# Side-chain edits at the interface of a minibinder with a SpoIIAA-like protein

The target was a SpoIIAA-like protein from *Bauldia*.

Target sequence: MITEIRNLPGRVLGFSLEGTVAAEDYREVLIPTTEAALKEGHKLRLLIVAGPDFKGYAPGAMWDDTAFGFRHFFDFERVAFVCDNEAYTAAVRTVGLLMPAMVRVFAVKDTDEATAWLAE

Starting minibinder sequence: MNEKVKKVAERFIKKIENLPANSPDTPLLVFVYFAEAANEVGPFTEEEKKEIEDVSDELFAIAYEVERRKQ

All structures and changes in binding described here were predicted computationally, and none was observed experimentally.

## The aromatic surface from target Trp63 to Phe74

The first design combined p.Pro24Gln and p.Ile52Arg. In the starting binder, which served as the initial baseline, loop residue Pro24 grazed target Met62, and Ile52 in helix 3 rested against target Phe74. The modelled interface deteriorated severely, and the edits were discarded. No reliable bound arrangement emerged. A charge beside an aromatic patch may have been costly, although the loss of proline could also have contributed.

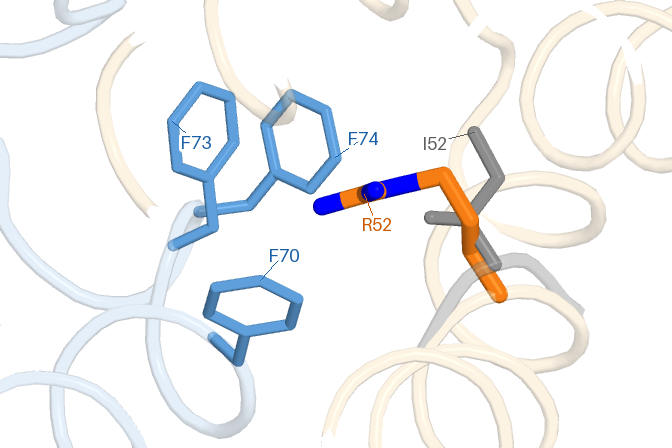
Binder edit p.Ile52Arg is shown near target Phe70, Phe73 and Phe74, with the old side chain gray, the new one orange and target residues blue. The close-ups each come from a single predicted structure, whose polar contacts are dashed; a bond that most other predictions lack is treated as absent in the text.

In helix 2, p.Phe34Arg replaced a ring lying against target Phe70 and Phe73, while p.Asn39His replaced an amide hydrogen-bonded to the backbone of target Leu98. This design was expected to be a much weaker binder and was dropped. Arg34 still met both rings, but His39 touched Leu98 without the hydrogen bond, and binder Val32 and Ser56 lost their contacts. Burying a charge and losing the bond were both plausible costs.

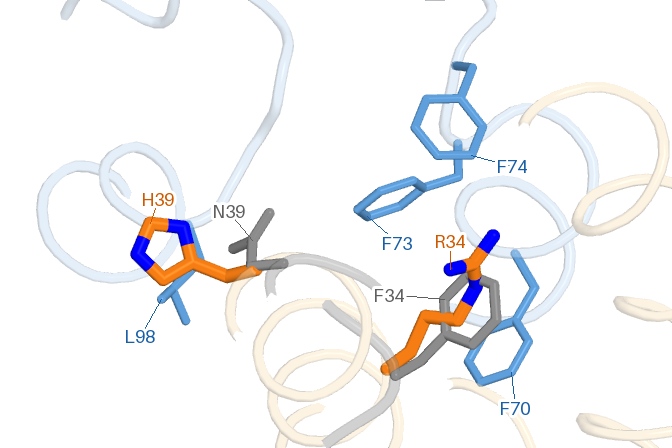
Edits p.Phe34Arg and p.Asn39His are shown with target Phe70, Phe73, Phe74 and Leu98.

Next, p.Val32Thr in helix 2 accompanied p.Phe60Arg in helix 3. Val32 had touched target Leu98, and Phe60 had spanned target Trp63, Thr66, Ala67 and Phe70. The pair was predicted to impair binding and was not kept. Thr32 retained its partner, but Arg60 missed Thr66. Despite some new contacts elsewhere, the backbone hydrogen bond from binder Pro27 to Thr66 also disappeared. Both edits added polarity where nonpolar packing was probably preferable.

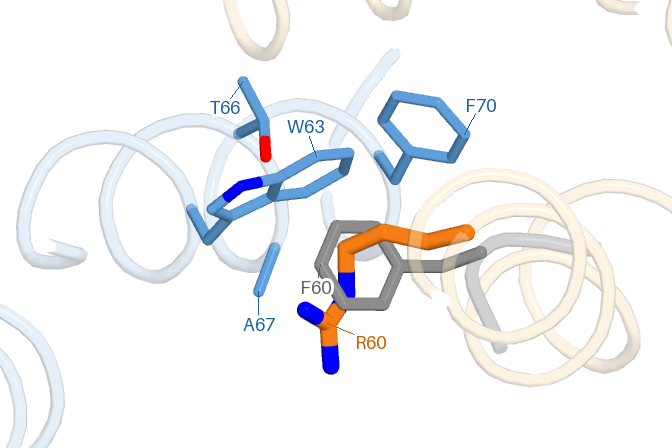
Edit p.Phe60Arg is shown with target Trp63, Thr66, Ala67 and Phe70.

The edit p.Ala38Leu enlarged a helix 2 residue whose methyl group met target Phe73. The modelled interface improved, and this design became the baseline. Leu38 reached target Phe74 as well as Phe73, suggesting that the longer aliphatic side chain covered aromatic surface beyond the reach of alanine.

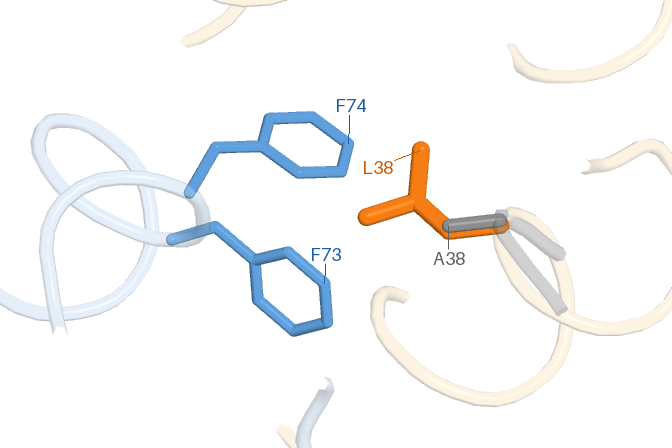
Edit p.Ala38Leu is shown beside target Phe73 and Phe74.

In helix 3, p.Lys49Tyr altered another neighbour of target Phe74. It was predicted to impair binding greatly, and lysine stayed. Tyr49 still touched Phe74, but helix 2 contacts shifted: binder Ala35 lost target Phe73 and Leu98, and binder Phe31 lost target Met99, while binder Leu28 and Val32 gained target Ala91. The rigid ring may have changed how the binder sat.

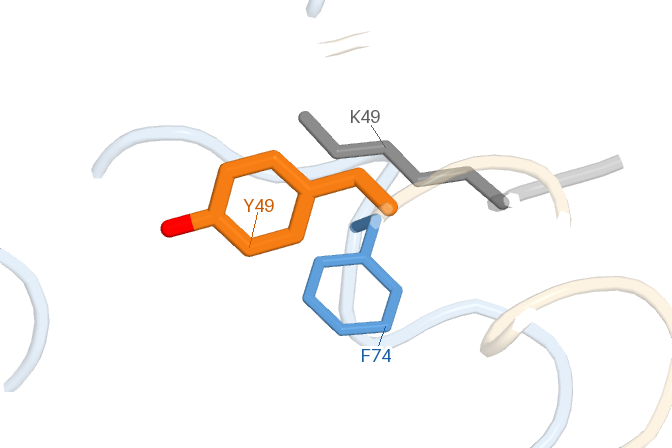
Edit p.Lys49Tyr is shown beside target Phe74.

## Around target Trp63

With p.Phe60Val, a short, branched side chain replaced the ring covering target Trp63, Thr66, Ala67 and Phe70. The result was expected to be a weaker binder than the baseline and was set aside. Val60 no longer reached Thr66. Binder Leu59 and Ala63 moved into closer contact with Phe70 and Trp63, respectively, but apparently could not replace the ring's broad surface.

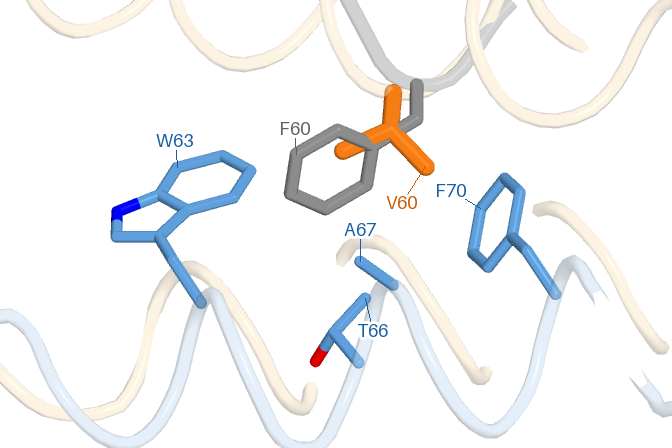
Edit p.Phe60Val is shown with target Trp63, Thr66, Ala67 and Phe70.

Binder Val30, which lay in helix 2 against target Trp63 and Phe70, was lengthened by p.Val30Leu. The modelled interface deteriorated sharply, so valine was retained. Leu30 kept only Trp63, and the hydrogen bond from binder Asn39 disappeared, along with contacts from binder Phe31 to target Met99 and binder Ala35 to target Leu98. The site probably had too little room for even this conservative enlargement.

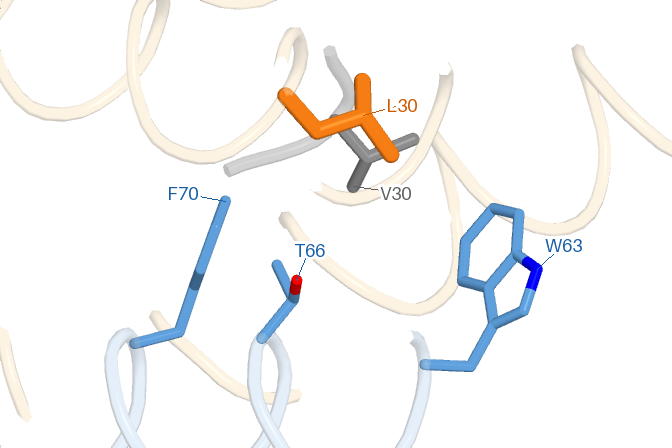
Edit p.Val30Leu is shown with target Trp63, Thr66 and Phe70.

The edit p.Ala63Gly removed a helix 3 methyl group that only brushed target Trp63. Predicted binding was essentially unchanged, and the baseline stood. Gly63 remained at the margin of the tryptophan, while binder Leu59 gained contact with target Phe70. The methyl group seemed to contribute little.

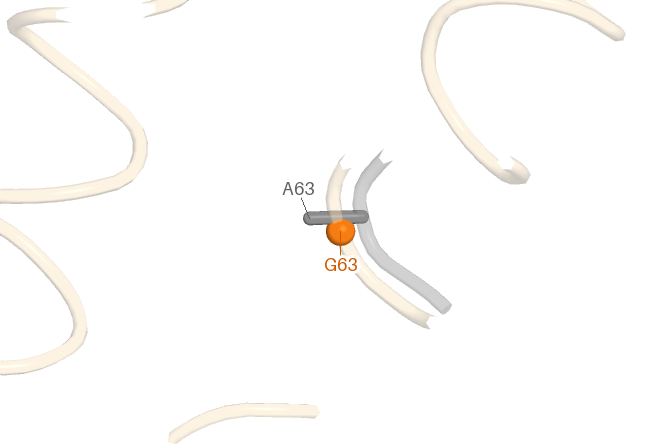
Edit p.Ala63Gly is shown with no target residue near enough to be drawn.

## The phenylalanine cluster of the target

In the loop following helix 2, p.Phe44Leu replaced a ring that leaned on target Phe74. This edit was predicted to impair binding and was rejected. Leu44 preserved the contact, but binder Phe31 and Ala35 lost target Met99 and Leu98, respectively, while binder Leu28 and Val32 found additional partners. The larger ring may have helped to hold helix 2 in position.

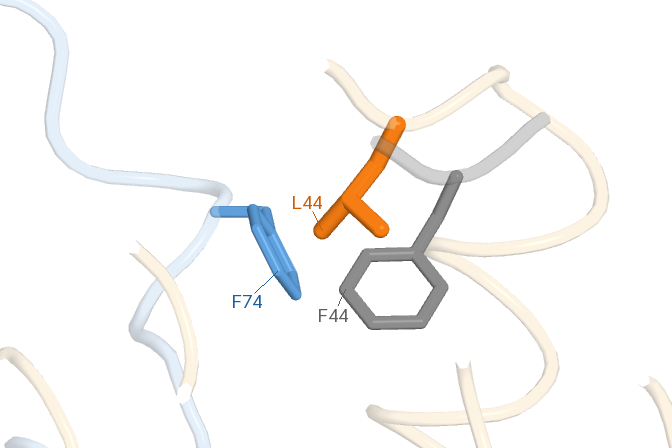
Edit p.Phe44Leu is shown beside target Phe74.

The next design carried p.Leu59Val, at a helix 3 position in only glancing contact with target Phe70. It was expected to be a weaker binder, so leucine remained. Val59 was similarly peripheral, and the contacts did not explain the result. Valine's lower preference for helices was one possible cause.

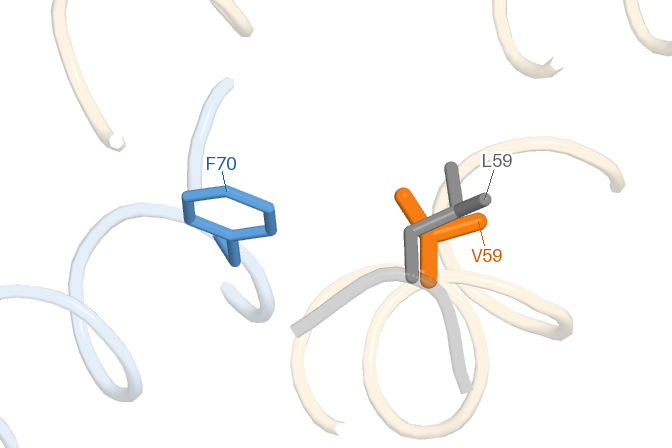
Edit p.Leu59Val is shown beside target Phe70.

A flexible, nonpolar chain was introduced by p.Phe34Met, in place of the ring adjoining target Phe70 and Phe73. The modelled interface deteriorated greatly, and the edit was dropped. Met34 held Phe70 but lost Phe73, although binder Phe31 gained target Thr66. Together with the earlier arginine design, this suggested that the site needed the shape of an aromatic ring as well as hydrophobicity.

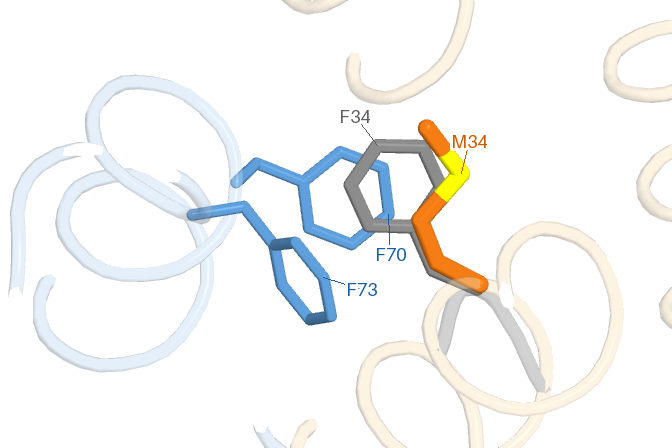
Edit p.Phe34Met is shown with target Phe70 and Phe73.

## Along binder helix 3

The edits p.Glu53Lys and p.Phe60Thr came together. Glu53 had sat near the similarly charged target Asp75, and Phe60 against target Trp63, Thr66, Ala67 and Phe70. The combination was predicted to impair binding, leaving the baseline in place. Lys53 formed a salt bridge with Asp75 and touched target Arg71, whereas Thr60 lost Thr66 and Phe70. Given the other replacements of Phe60, lost packing probably outweighed any electrostatic gain.

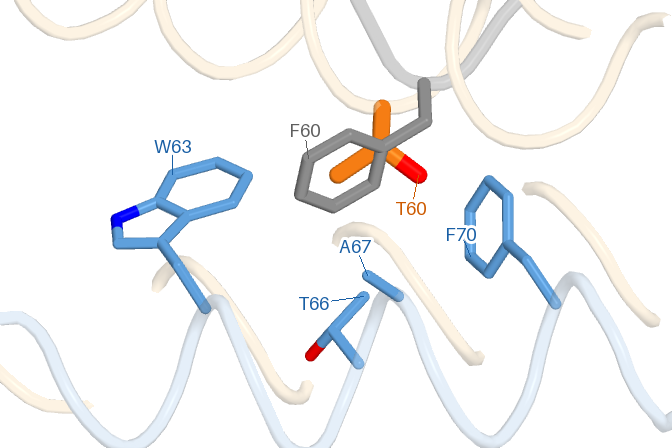
Edit p.Phe60Thr is shown with target Trp63, Thr66, Ala67 and Phe70.

Near the end of helix 3, p.Glu67Tyr replaced an acidic residue lying against target Trp63. This design was expected to be a stronger binder and became the baseline, now carrying Leu38 and Tyr67. The tyrosine met the same tryptophan, whose indole ring was presumably better matched by a flat aromatic surface than by a charged side chain.

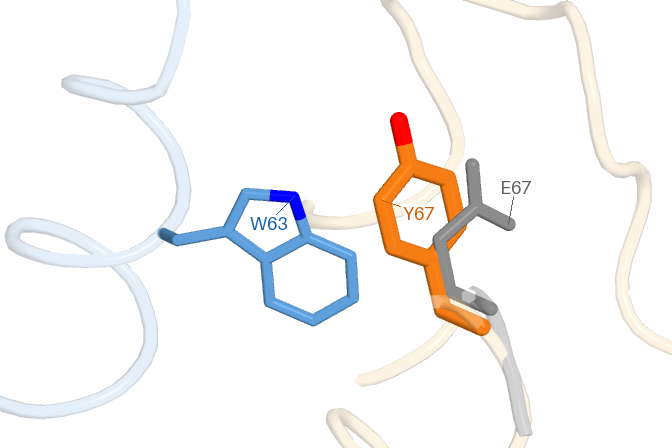
Edit p.Glu67Tyr is shown beside target Trp63.

Large rings were then introduced by p.Val30Trp and p.Ser56Tyr. Val30 had contacted target Trp63 and Phe70, and Ser56 had met Phe70 from helix 3. The modelled interface deteriorated drastically, and neither edit was kept. The binder could not be placed on the target with confidence. Crowding around Phe70 was a likely cause, consistent with p.Val30Leu, but the two edits could not be separated.

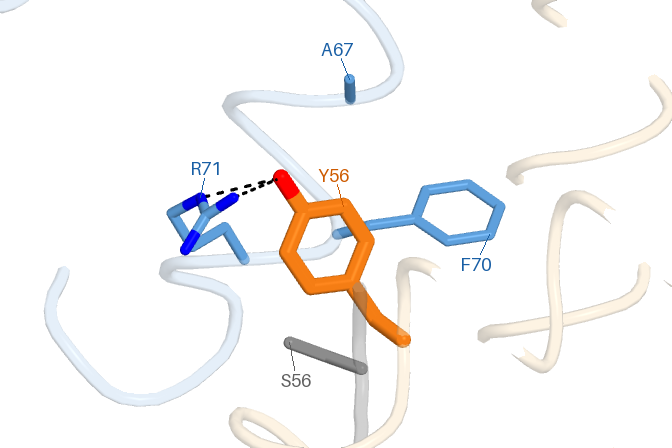
Edit p.Ser56Tyr is shown with target Ala67, Phe70 and Arg71.

Another design paired p.Glu53Lys with p.Arg68Lys, both in helix 3. Glu53 still faced the negative charge of target Asp75, while Arg68 had no persistent target contact. The pair was predicted to improve binding, and both edits entered the baseline. Lys53 formed a salt bridge with Asp75, and Lys68 remained without a regular partner. Exchanging repulsion for attraction was the likeliest explanation, although neither edit was tested alone.

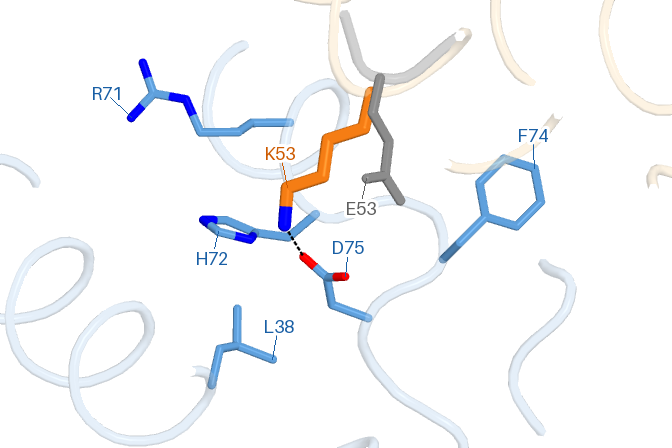
Edit p.Glu53Lys is shown with the target's Leu38, Arg71, His72, Phe74 and Asp75.

## The flanks at target Leu98, Phe74 and Trp63

In helix 2, p.Glu36Arg changed a residue that skimmed target Leu98, and p.Asn39Asp changed the amide bonded to that leucine's backbone. The design was expected to be a far weaker binder and was discarded. Arg36 settled against Leu98, but Asp39 made no lasting contact. Aspartate cannot normally donate a side-chain hydrogen bond to a backbone carbonyl, which offered a plausible reason, though Arg36 may have shared the cost.

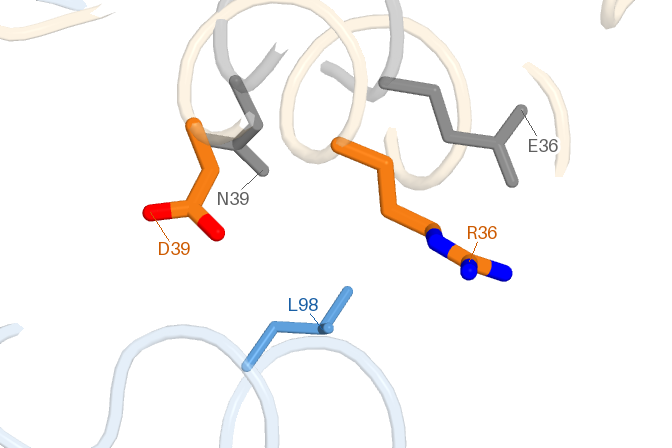
Edits p.Glu36Arg and p.Asn39Asp are shown beside target Leu98.

The edit p.Ile52Tyr enlarged an aliphatic helix 3 partner of target Phe74. It was predicted to impair binding severely, and isoleucine was retained. Tyr52 touched target Phe70 and Phe74 and hydrogen-bonded to the Phe70 backbone, while binder Ser56 lost its contact with Phe70. The added contacts did not account for the outcome; the bulky ring may have disturbed an already close fit.

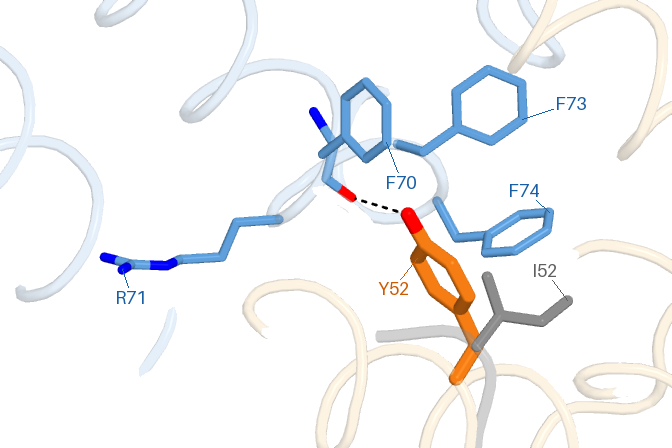
Edit p.Ile52Tyr is shown with target Phe70, Arg71, Phe73 and Phe74.

With p.Tyr67Leu, an aliphatic side chain replaced the helix 3 ring beside target Trp63. The modelled interface deteriorated, so tyrosine stayed. Leu67 still touched Trp63, suggesting that the advantage of tyrosine came at least partly from its ring, beyond the removal of glutamate's charge.

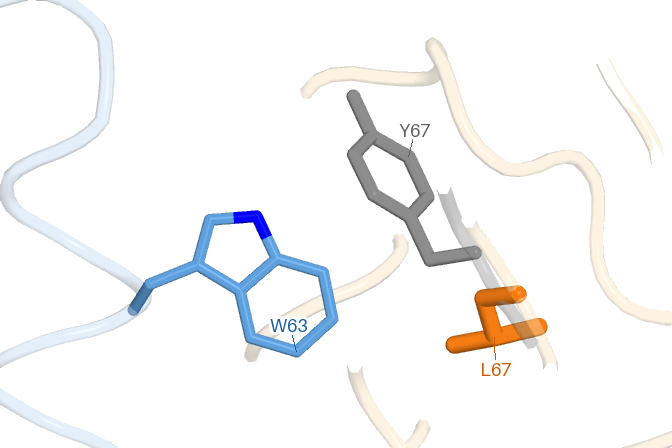
Edit p.Tyr67Leu is shown beside target Trp63.

## The interface as a whole

The best design carried p.Ala38Leu, p.Glu53Lys, p.Glu67Tyr and p.Arg68Lys. Its interface was modelled with confidence, and it was expected to be a much stronger binder than the starting design.

Final minibinder sequence: MNEKVKKVAERFIKKIENLPANSPDTPLLVFVYFAEALNEVGPFTEEEKKEIKDVSDELFAIAYEVYKRKQ

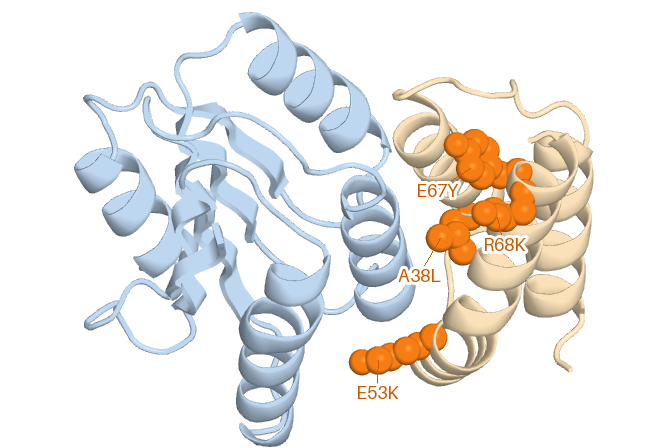
The final complex is shown with the target pale blue, the binder pale orange and the side chains that differ from the start as orange spheres.

The predictions favored a closely fitted, nonpolar cover for target Trp63, Phe70, Phe73 and Phe74. On the binder, this meant phenylalanine at positions 34, 44 and 60, tyrosine at 67, and aliphatic residues of suitable size: valine at 30, leucine at 38 and isoleucine at 52. Binder Phe31 also made broad contact, but was never varied.

Among the binder's polar positions, the predictions favored Asn39 for its hydrogen bond to the target Leu98 backbone, a positive charge at 53 opposite target Asp75, and a small residue at 56, although each inference rested on paired edits. The salt bridge from binder Asp57 to target Arg71 remained but was untested. Binder Lys49 and Leu59 were preferred to the replacements tried, whereas position 63 tolerated glycine.

The changes to avoid, according to the predictions, were charges within the aromatic patch, loss of the binder's contacting rings, and extra bulk at positions 30, 49 and 52, even when that bulk created new contacts.